# Mutating a nanobody against a VTC domain-containing protein

The target was a VTC domain-containing protein from Bacteroidota.

Target sequence: MFINLPIEPQLSRFTPITLDEMEKVRLMNRIDTKFITNSTNWLHLLPCFGKDYLVQEVMGRRIASYHTIYYDTPHNAMYLAHHNGKKSREKIRIREYADTRQTFLEIKDKSNKGRTDKKRVLLPETRQVICPADNDFLSRHTLFETDELRPCLENYFERVTLVNRDKTERLTIDTNIRFRNLHTGREQSLPDLVIIELKQDGNCPSLARQLLADHHIHPGGFSKFCIGSVLTDPALKQNRFKPILIQINKTLNYELFS

Starting nanobody (both chains numbered sequentially): EVQLVESGGGLVQPGGSLRLSCTASGMRDYDDNTGWYRQAPGNQRELAATIDSDGDPNYADSVKGRFTISRDKNTVYLQMNSLKPEDTAVYYCHLIGDLGDDIVRAYWGQGTQVTVSS

Backbone model:
């Protein structure tokens, strides 16, 4: 039995920051680090950010909702490229930003030259599927044609964004993570899993990194597309993801010593 | 704050040309797609043309070959040739602001009317 612990009462104690104010934030020597933890540990940690951090507020909401539909070929070409560690690999997704009701078709492309490129186009209100109107965009930014692509994985999560008062670092905290596989029909909810991404100026001390370390939250890699696929499709090749799956299992079953 | 101001709309005869411009205050080098969406009465707002920070254009099928989008620093232009009555719409300047790492917001101008009629 999983209990979803609400964080909204604790968030109300933070001073808000608007998107317009955040647009003035620059991280000149940015370092990005991902962490995983559980809801209980996160709830103990959250108040420790207290007065040193601002919470992003959009349209009166401090918790943003995301809905994502990932696309792949019927033979899982993009999943396999990521699983096998191919240098040239893509993710294609439609993501709705629920707070603004804006939906984007996004292509994330890592080339064999090591660069990651992101391309986006805004979709008409309420459209959450790729259609022939997207052909020009797709043909310019991916090798896949529209008729090759099928929706394969649906994901929901909630996000809180914190920024320190000096605006030298940002945290995103993803909770209430759940998946539905659109081929298998299988669902997986991970209500106790918390994914934290810290974006920091490498030339500045990081209070967030110290707080994470003090709460025994250590760096770990994670891909929602790949892990969601593996957890909802037992036929997929998954051997190279075993270490992250073990880390997730330990995180969700962790007992704290006091 | 990002603000978008359109100009260049108006009344034109079929087969004519117009050039739209949009000046963005607060536009940054890392901002993503900018361009033009249009809305005819009773219809949803639809893509006409966009151009990204690498200069890669994207056109709706209905305007491809007739419209040309271009970008110069904080200004985006839409050259509209061989205009047809079905091009009649309010044209909205559009910018996707990527604040980095999944903080994404679309910005809109107030719109400029393009009317194609004899």
């Amino acid at each position: 039995m999983f209990i979803n612990l609400p964080i909204e009462p604790q968030l109300s104690r933070f001073t808000p920051i608007t998107l317009d104010e955040m647009e003035k934030v620059r991280l000149m020597n940015r370092i990005d680090t991902k962490f995983i933890t559980n809801s209980t540990n996160w709830l103990h940690l959250l108040p420790c950010f207290g007065k040193d951090y601002l919470v992003q507020e959009v349209m009166g909401r401090r918790i943003a909702s995301y809905h994502t539909i990932y696309y792949d070929t019927p033979h899982n070409a993009m999943y396999l490229a990521h699983h096998n560690g191919k240098k040239s690999r893509e993710k294609i997704r439609i993501r709705e930003y629920a707070d603004t009701r804006q939906t984007f078709l996004e292509i994330k492309d890592k080339s064999n030259k090591g660069r990651t490129d992101k391309k986006r186009v805004l979709l008409p209100e309420t459209r959450q599927v790729i259609c022939p109107a997207d052909n020009d965009f797709l043909s310019r930014h991916t090798l896949f044609e529209t008729d090759e692509l099928r929706p394969c994985l649906e994901n929901y999560f909630e996000r809180v964004t914190l920024v320190n008062r000096d605006k030298t670092e940002r945290l995103t905290i993803d909770t209430n993570i759940r998946f539905r596989n659109l081929h298998t029909g299988r669902e997986q909810s991970l209500p106790d899993l918390v994914i934290i991404e810290l974006k920091q100026d490498g030339n500045c001390p990081s209070l967030a990194r110290q707080l994470l370390a003090d709460h025994h939250i250590h760096p770990g890699g994670f891909s929602k597309f790949c892990i969601g696929s593996v957890l909802t499709d037992p036929a997929l090749k998954q051997n190279r993801f075993k270490p992250i799956l073990i880390q997730i299992n330990k995180t969700l079953n962790y007992e704290l010593f006091s | 704050e990002v603000q978008l101001v359109e100009s260049g709309g108006g009344l034109v005869q079929p087969g004519g040309s117009l050039r739209l411009s949009c000046t963005a205050s607060g536009m940054r080098d890392y901002d993503d797609n900018t361009g033009w969406y249009r809305q005819a009465p009773g219809n949803q707002r639809e893509l006409a043309a966009t151009i990204d920070s690498d200069g890669d254009p994207n056109y709706a099928d209905s305007v491809k070959g007739r419209f040309t989008i271009s970008r110069d620093k904080n200004t985006v232009y839409l050259q509209m040739n061989s205009l047809k009555p079905e091009d009649t719409a309010v044209y909205y300047c559009h910018l996707i602001g990527d604040l980095g790492d999944d903080i994404v917001r679309a910005y809109w101008g107030q719109g400029t009317q393009v009317t194609v009629s004899s």

All structures and binding effects here were estimated by computation and would have to be confirmed by experiment.

Mutant 1. Against the starting design, D32→N with V104→L was predicted to bind better, and became the running best. In CDR1, D32 had formed a salt bridge with target R120, whereas neutral N32 made no lasting contact. In CDR3, the larger leucine kept valine's place against target Y97, F104 and R120, and binder D102 gained a salt bridge to R120. Leucine may have filled this aromatic patch more fully, but neither mutation was tested alone.

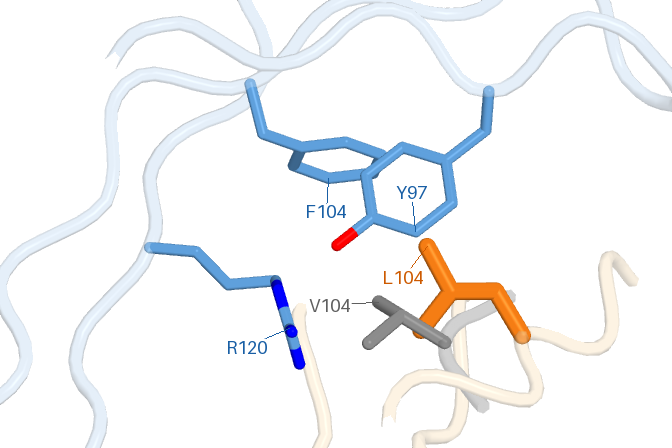
V104→L beside target Y97, F104 and R120, with the old side chain gray, the new one orange and target residues blue. These views use one predicted model apiece and draw its polar contacts as dashes; the text follows the consensus of the predictions, so the two can differ.

Mutant 2. Put simply, L99→M in CDR3 was predicted to loosen the nanobody's hold, and it was dropped. Leucine had rested against target M22 and E23, while methionine lay against L19 and E23. Both are hydrophobic, so the loss may reflect a poorer fit by the more flexible chain.

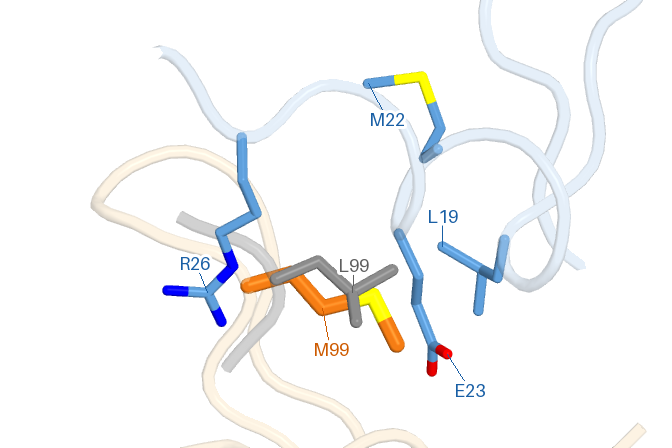
L99→M with target L19, M22, E23 and R26.

Mutant 3. Predicted affinity following D98→E in CDR3 turned out lower, so aspartate stayed. Glutamate kept the salt bridge to target R120 and added packing against it. Nearby, however, binder D101 lost its bridge to target R170, and D102 exchanged target R95 for R159. The extra methylene probably disturbed the arrangement of the loop's other acids.

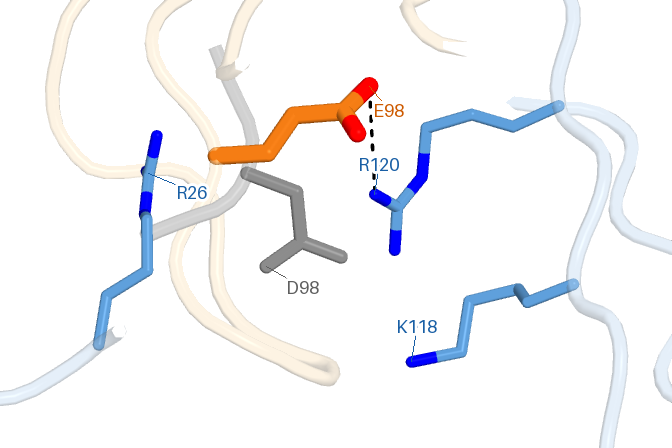
D98→E with target R26, K118 and R120.

Mutant 4. N33→Y in CDR1 pushed predicted binding downward and was not kept. Like asparagine, tyrosine hydrogen-bonded to the backbone of target R120, and it also packed against that residue. The contacts did not explain the decline, though the ring may have been too bulky beside the target's strand.

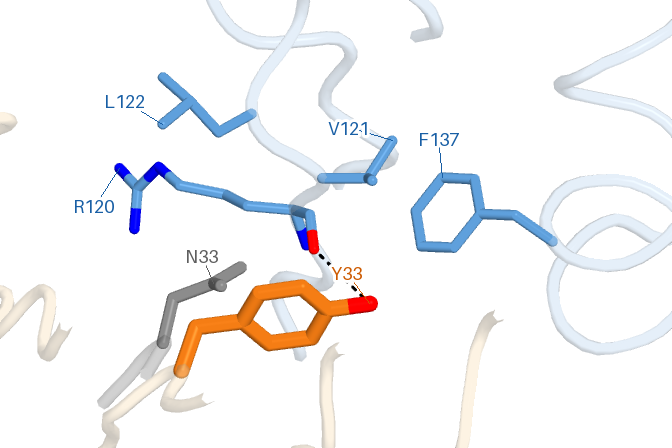
N33→Y with target R120, V121, L122 and F137.

Mutant 5. Compared with the running best, L99→F was computed to be about equivalent, and leucine was retained. Phenylalanine traded target M22 for L19, stayed against E23 and made a backbone hydrogen bond to R170. Binder D102 meanwhile lost its bridges to target K118 and R120, so gains and losses may have cancelled. Since methionine had made the same trade, losing M22 could not by itself account for mutant 2.

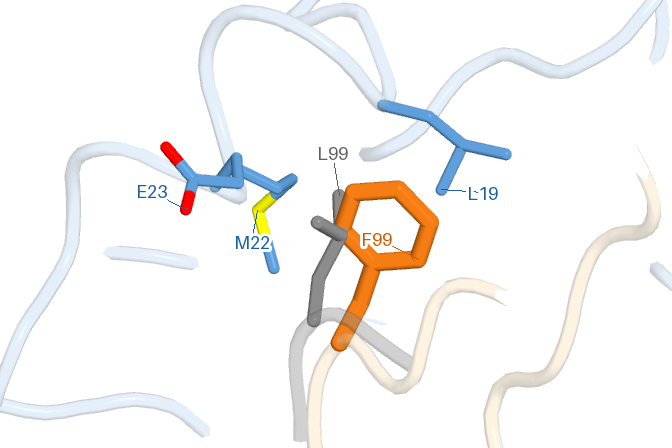
L99→F with target L19, M22 and E23.

Mutant 6. Together, D31→E and D101→I made the nanobody stick less tightly in the model, and both were discarded. In CDR1, D31 had only grazed target K118, and E31 found no stable partner. In CDR3, D101 had formed salt bridges with target R30, R170 and K199; isoleucine instead packed against M22, T161 and R170. Binder D102 also lost its bridges to target R93 and R95. Removing an acid from such basic surroundings was the likelier cause, although it was not isolated.

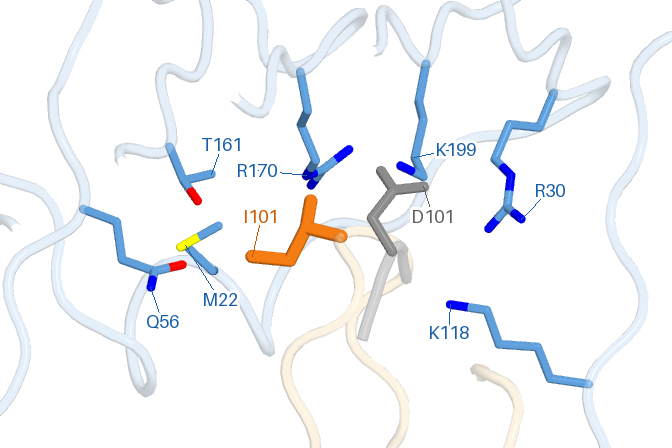
D101→I with target M22, R30, T161, R170 and K199.

Mutant 7. Modelled affinity after P57→T and G97→K turned out higher, making this the running best. In CDR2, the backbone of P57 had hydrogen-bonded to target R140, a contact threonine did not keep. In CDR3, glycine had lacked a partner, and lysine just reached target E23. Binder Y37 gained a hydrogen bond to target Q102, and T50 settled against target L122. Replacing proline and glycine alters backbone freedom, so the benefit may have come indirectly from either loop.

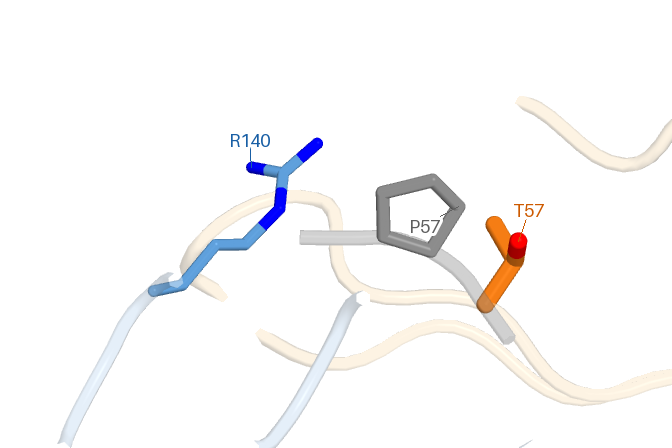
P57→T with target R140.

Mutant 8. N33→I with L104→G moved predicted binding downward, and the pair was set aside. Residue 33 went from packing against target F104 to R120. Glycine gave up leucine's contacts with target Y97 and F104, only brushing L19 and Q102. The nanobody shifted, and binder L47 and T50 left target L122. Emptying the aromatic patch plausibly contributed, but isoleucine may have shared the blame.

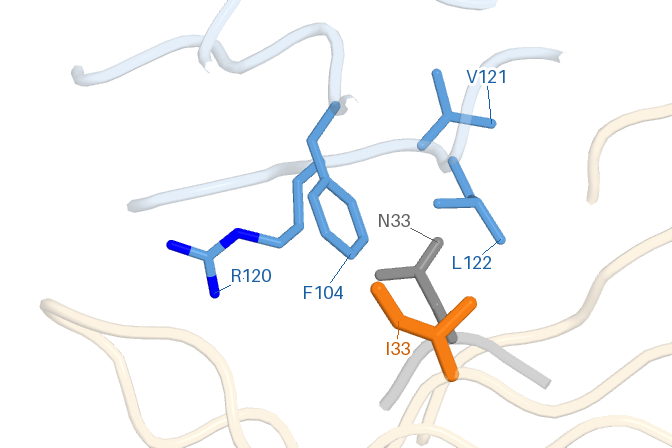
N33→I with target F104, R120, V121 and L122.

Mutant 9. Relative to the running best, the CDR3 pair R105→D and A106→D was predicted to be far worse, and was rejected. Residue 105 still touched target L19 but lost its salt bridge to D20. D106 hydrogen-bonded to target Q102, where alanine had made no persistent contact, yet the binding position changed. Added negative charge near target D20 was probably unfavorable, though the two effects could not be separated.

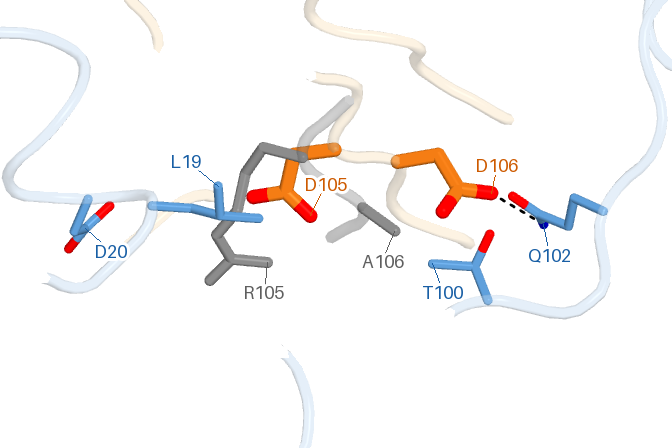
R105→D and A106→D with target L19, D20, T100 and Q102.

Mutant 10. In short, D98→K was expected to make the nanobody hold far less tightly, and it went no further. Aspartate had formed salt bridges with target K118 and R120. With lysine, no reliable bound arrangement emerged, so new contacts could not be assigned. Repulsion from those basic residues was the natural inference.

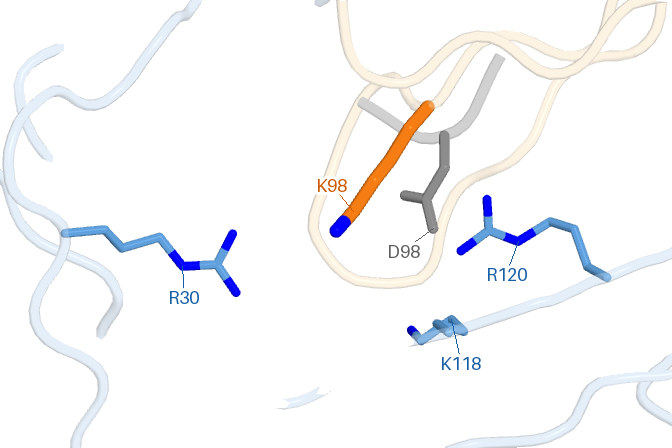
D98→K with target R30, K118 and R120.

Mutant 11. Computed affinity following A106→N turned out higher, and this mutant became the running best. Unlike alanine, asparagine hydrogen-bonded to target Q102, while binder Y37 lost its own bond to that residue. Binder L104 also regained packing against target R120. Aspartate had reached Q102 in mutant 9 too, but the amide did so without added charge and with R105 intact, which may explain the difference.

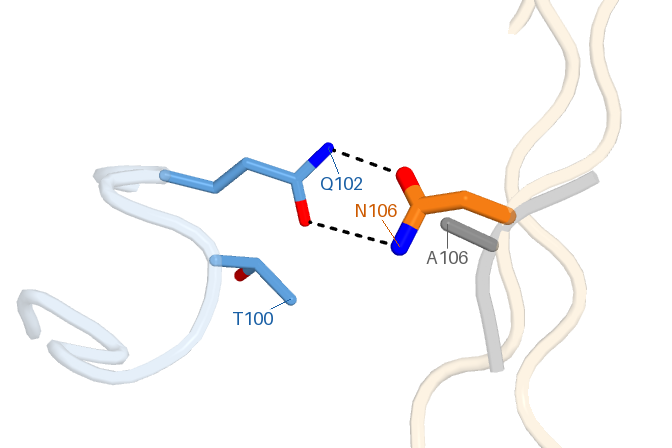
A106→N with target T100 and Q102.

Mutant 12. D52→W with L104→W drove predicted binding sharply downward, and neither was kept. In CDR2, D52 had touched target V121, whereas tryptophan spread across K119, V121, F137 and H141. W104 kept target Y97 and F104, added T100 and Q102, and lost R120. The nanobody moved, pulling binder Y37 and L47 out of their packing against target L122. One or both large rings probably made local contacts at the expense of the overall fit.

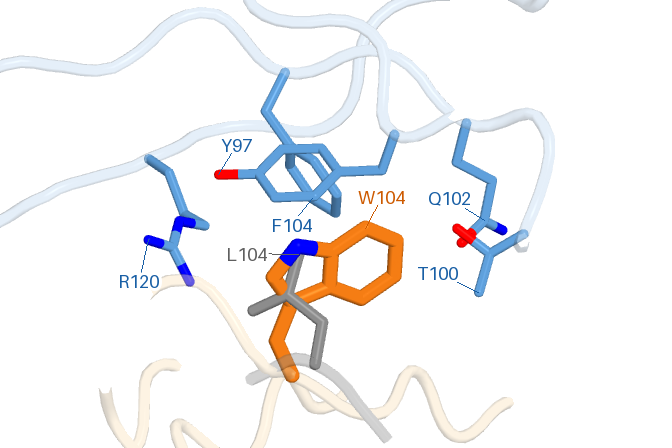
L104→W with target Y97, T100, Q102, F104 and R120.

Mutant 13. Set against the running best, L104→T was modelled as far worse, so leucine remained. Leucine had packed against target Y97, F104 and R120, and with threonine the complex could not be placed with confidence. Threonine resembles the original valine in shape but carries a hydroxyl, suggesting that this patch needed a nonpolar partner.

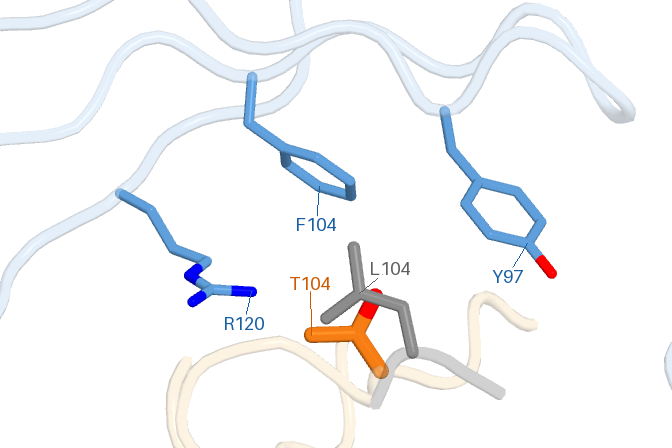
L104→T with target Y97, F104 and R120.

Mutant 14. Simply put, N33→E left the nanobody with a much weaker predicted grip, and it was abandoned. Asparagine had hydrogen-bonded to the backbone of target R120 and L122, while glutamate scarcely met R120. The nanobody shifted, losing packing against target V121 and L122. A carboxylate cannot donate hydrogen bonds as an amide does, and its charge was probably ill suited to a site near these hydrophobic residues.

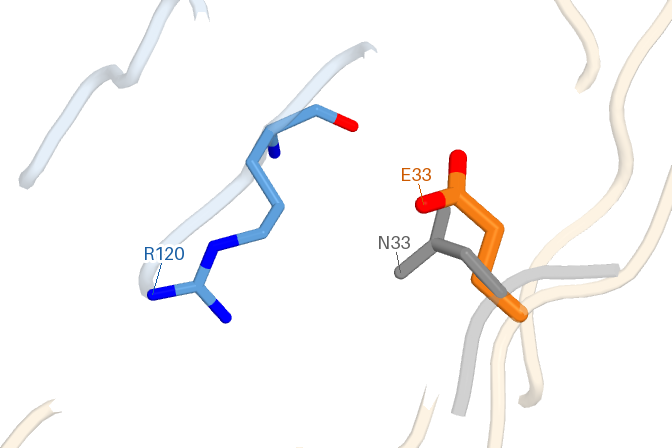
N33→E with target R120, the old binder laid onto the new pose.

Mutant 15. Predicted affinity after L99→R turned out much lower, and the running best stood. Arginine replaced leucine's packing against target M22 and E23 with a salt bridge to E23, but came close to the like-charged target R26. Binder D101 also lost its bridges to target R30 and K199. The new ion pair apparently could not repay the repulsion and lost packing.

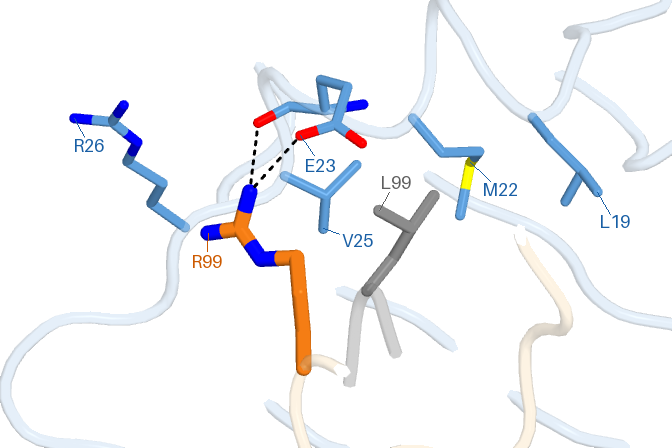
L99→R with target L19, M22, E23, V25 and R26.

Mutant 16. Y30→N, D31→I and D52→T together pushed predicted binding upward, giving a new running best. Residue 30 had no regular contact before or after, and residue 31 lost a marginal one with target K119. T52 stayed against target V121, where its methyl group may have suited better than a carboxylate. Binder N32 now packed against target R120, and D54 formed a salt bridge with target K119. No single mutation could be credited.

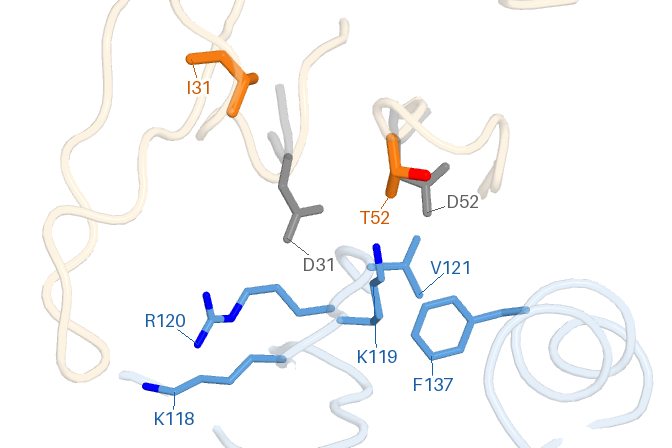
D52→T and D31→I with target K118, K119, R120, V121 and F137.

Mutant 17. Against the running best, the combination of N30→G, N33→S and R105→Q was computed to be roughly equivalent, and was not adopted. Residue 30 remained out of contact. Serine lost asparagine's backbone hydrogen bonds to target R120 and L122 and its packing on V121 and L122. Glutamine still touched target L19 and replaced the salt bridge to D20 with a hydrogen bond. Neither N33's bonds nor R105's charge therefore appeared indispensable in this combination.

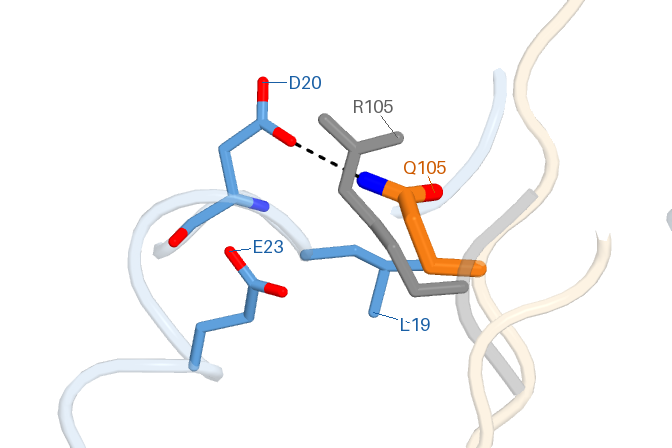
R105→Q with target L19, D20 and E23.

The best design overall was mutant 16, which carried Y30→N, D31→I, D32→N, D52→T, P57→T, G97→K, V104→L and A106→N. It was predicted to bind far better than the starting nanobody, with a confidently modelled interface.

Final sequence: EVQLVESGGGLVQPGGSLRLSCTASGMRDNINNTGWYRQAPGNQRELAATITSDGDTNYADSVKGRFTISRDKNTVYLQMNSLKPEDTAVYYCHLIKDLGDDILRNYWGQGTQVTVSS

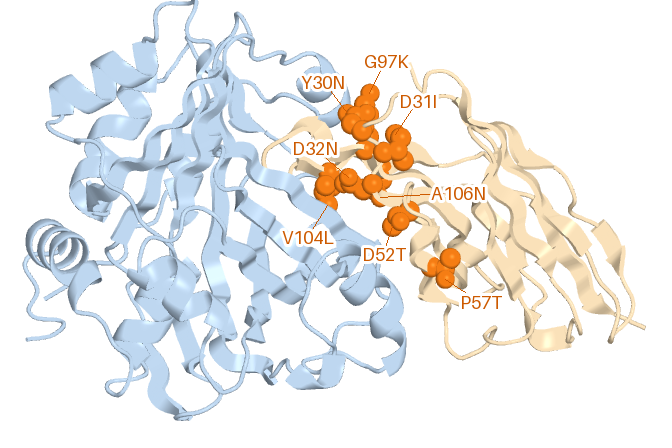
The final complex, with the target pale blue, the binder pale orange and side chains that differ from the start as orange spheres.

For this target, the predictions favored an acidic CDR3 facing its basic strands: binder D98 against target R120, D101 against R30 and R170, and D102 against R93, R95, K118 and R120. Beside these charges, they favored a medium-sized nonpolar residue at binder position 104, against target Y97 and F104, and leucine or phenylalanine at 99, by target E23. Asparagine at binder position 106 suited target Q102, and arginine or glutamine at 105 suited target D20. Along target R120 to L122, they favored a small, neutral, polar residue at binder position 33, supported by packing from binder L47, T50, T52 and I96.

The predictions disfavored lengthening or reversing the acid at binder position 98, arginine or methionine at 99, threonine at 104, and tyrosine or glutamate at 33. Less certainly, because they were tested only in pairs, they also disfavored removing the charge at 101, acids at 105 and 106, isoleucine at 33, glycine at 104, and tryptophan at 52 or 104.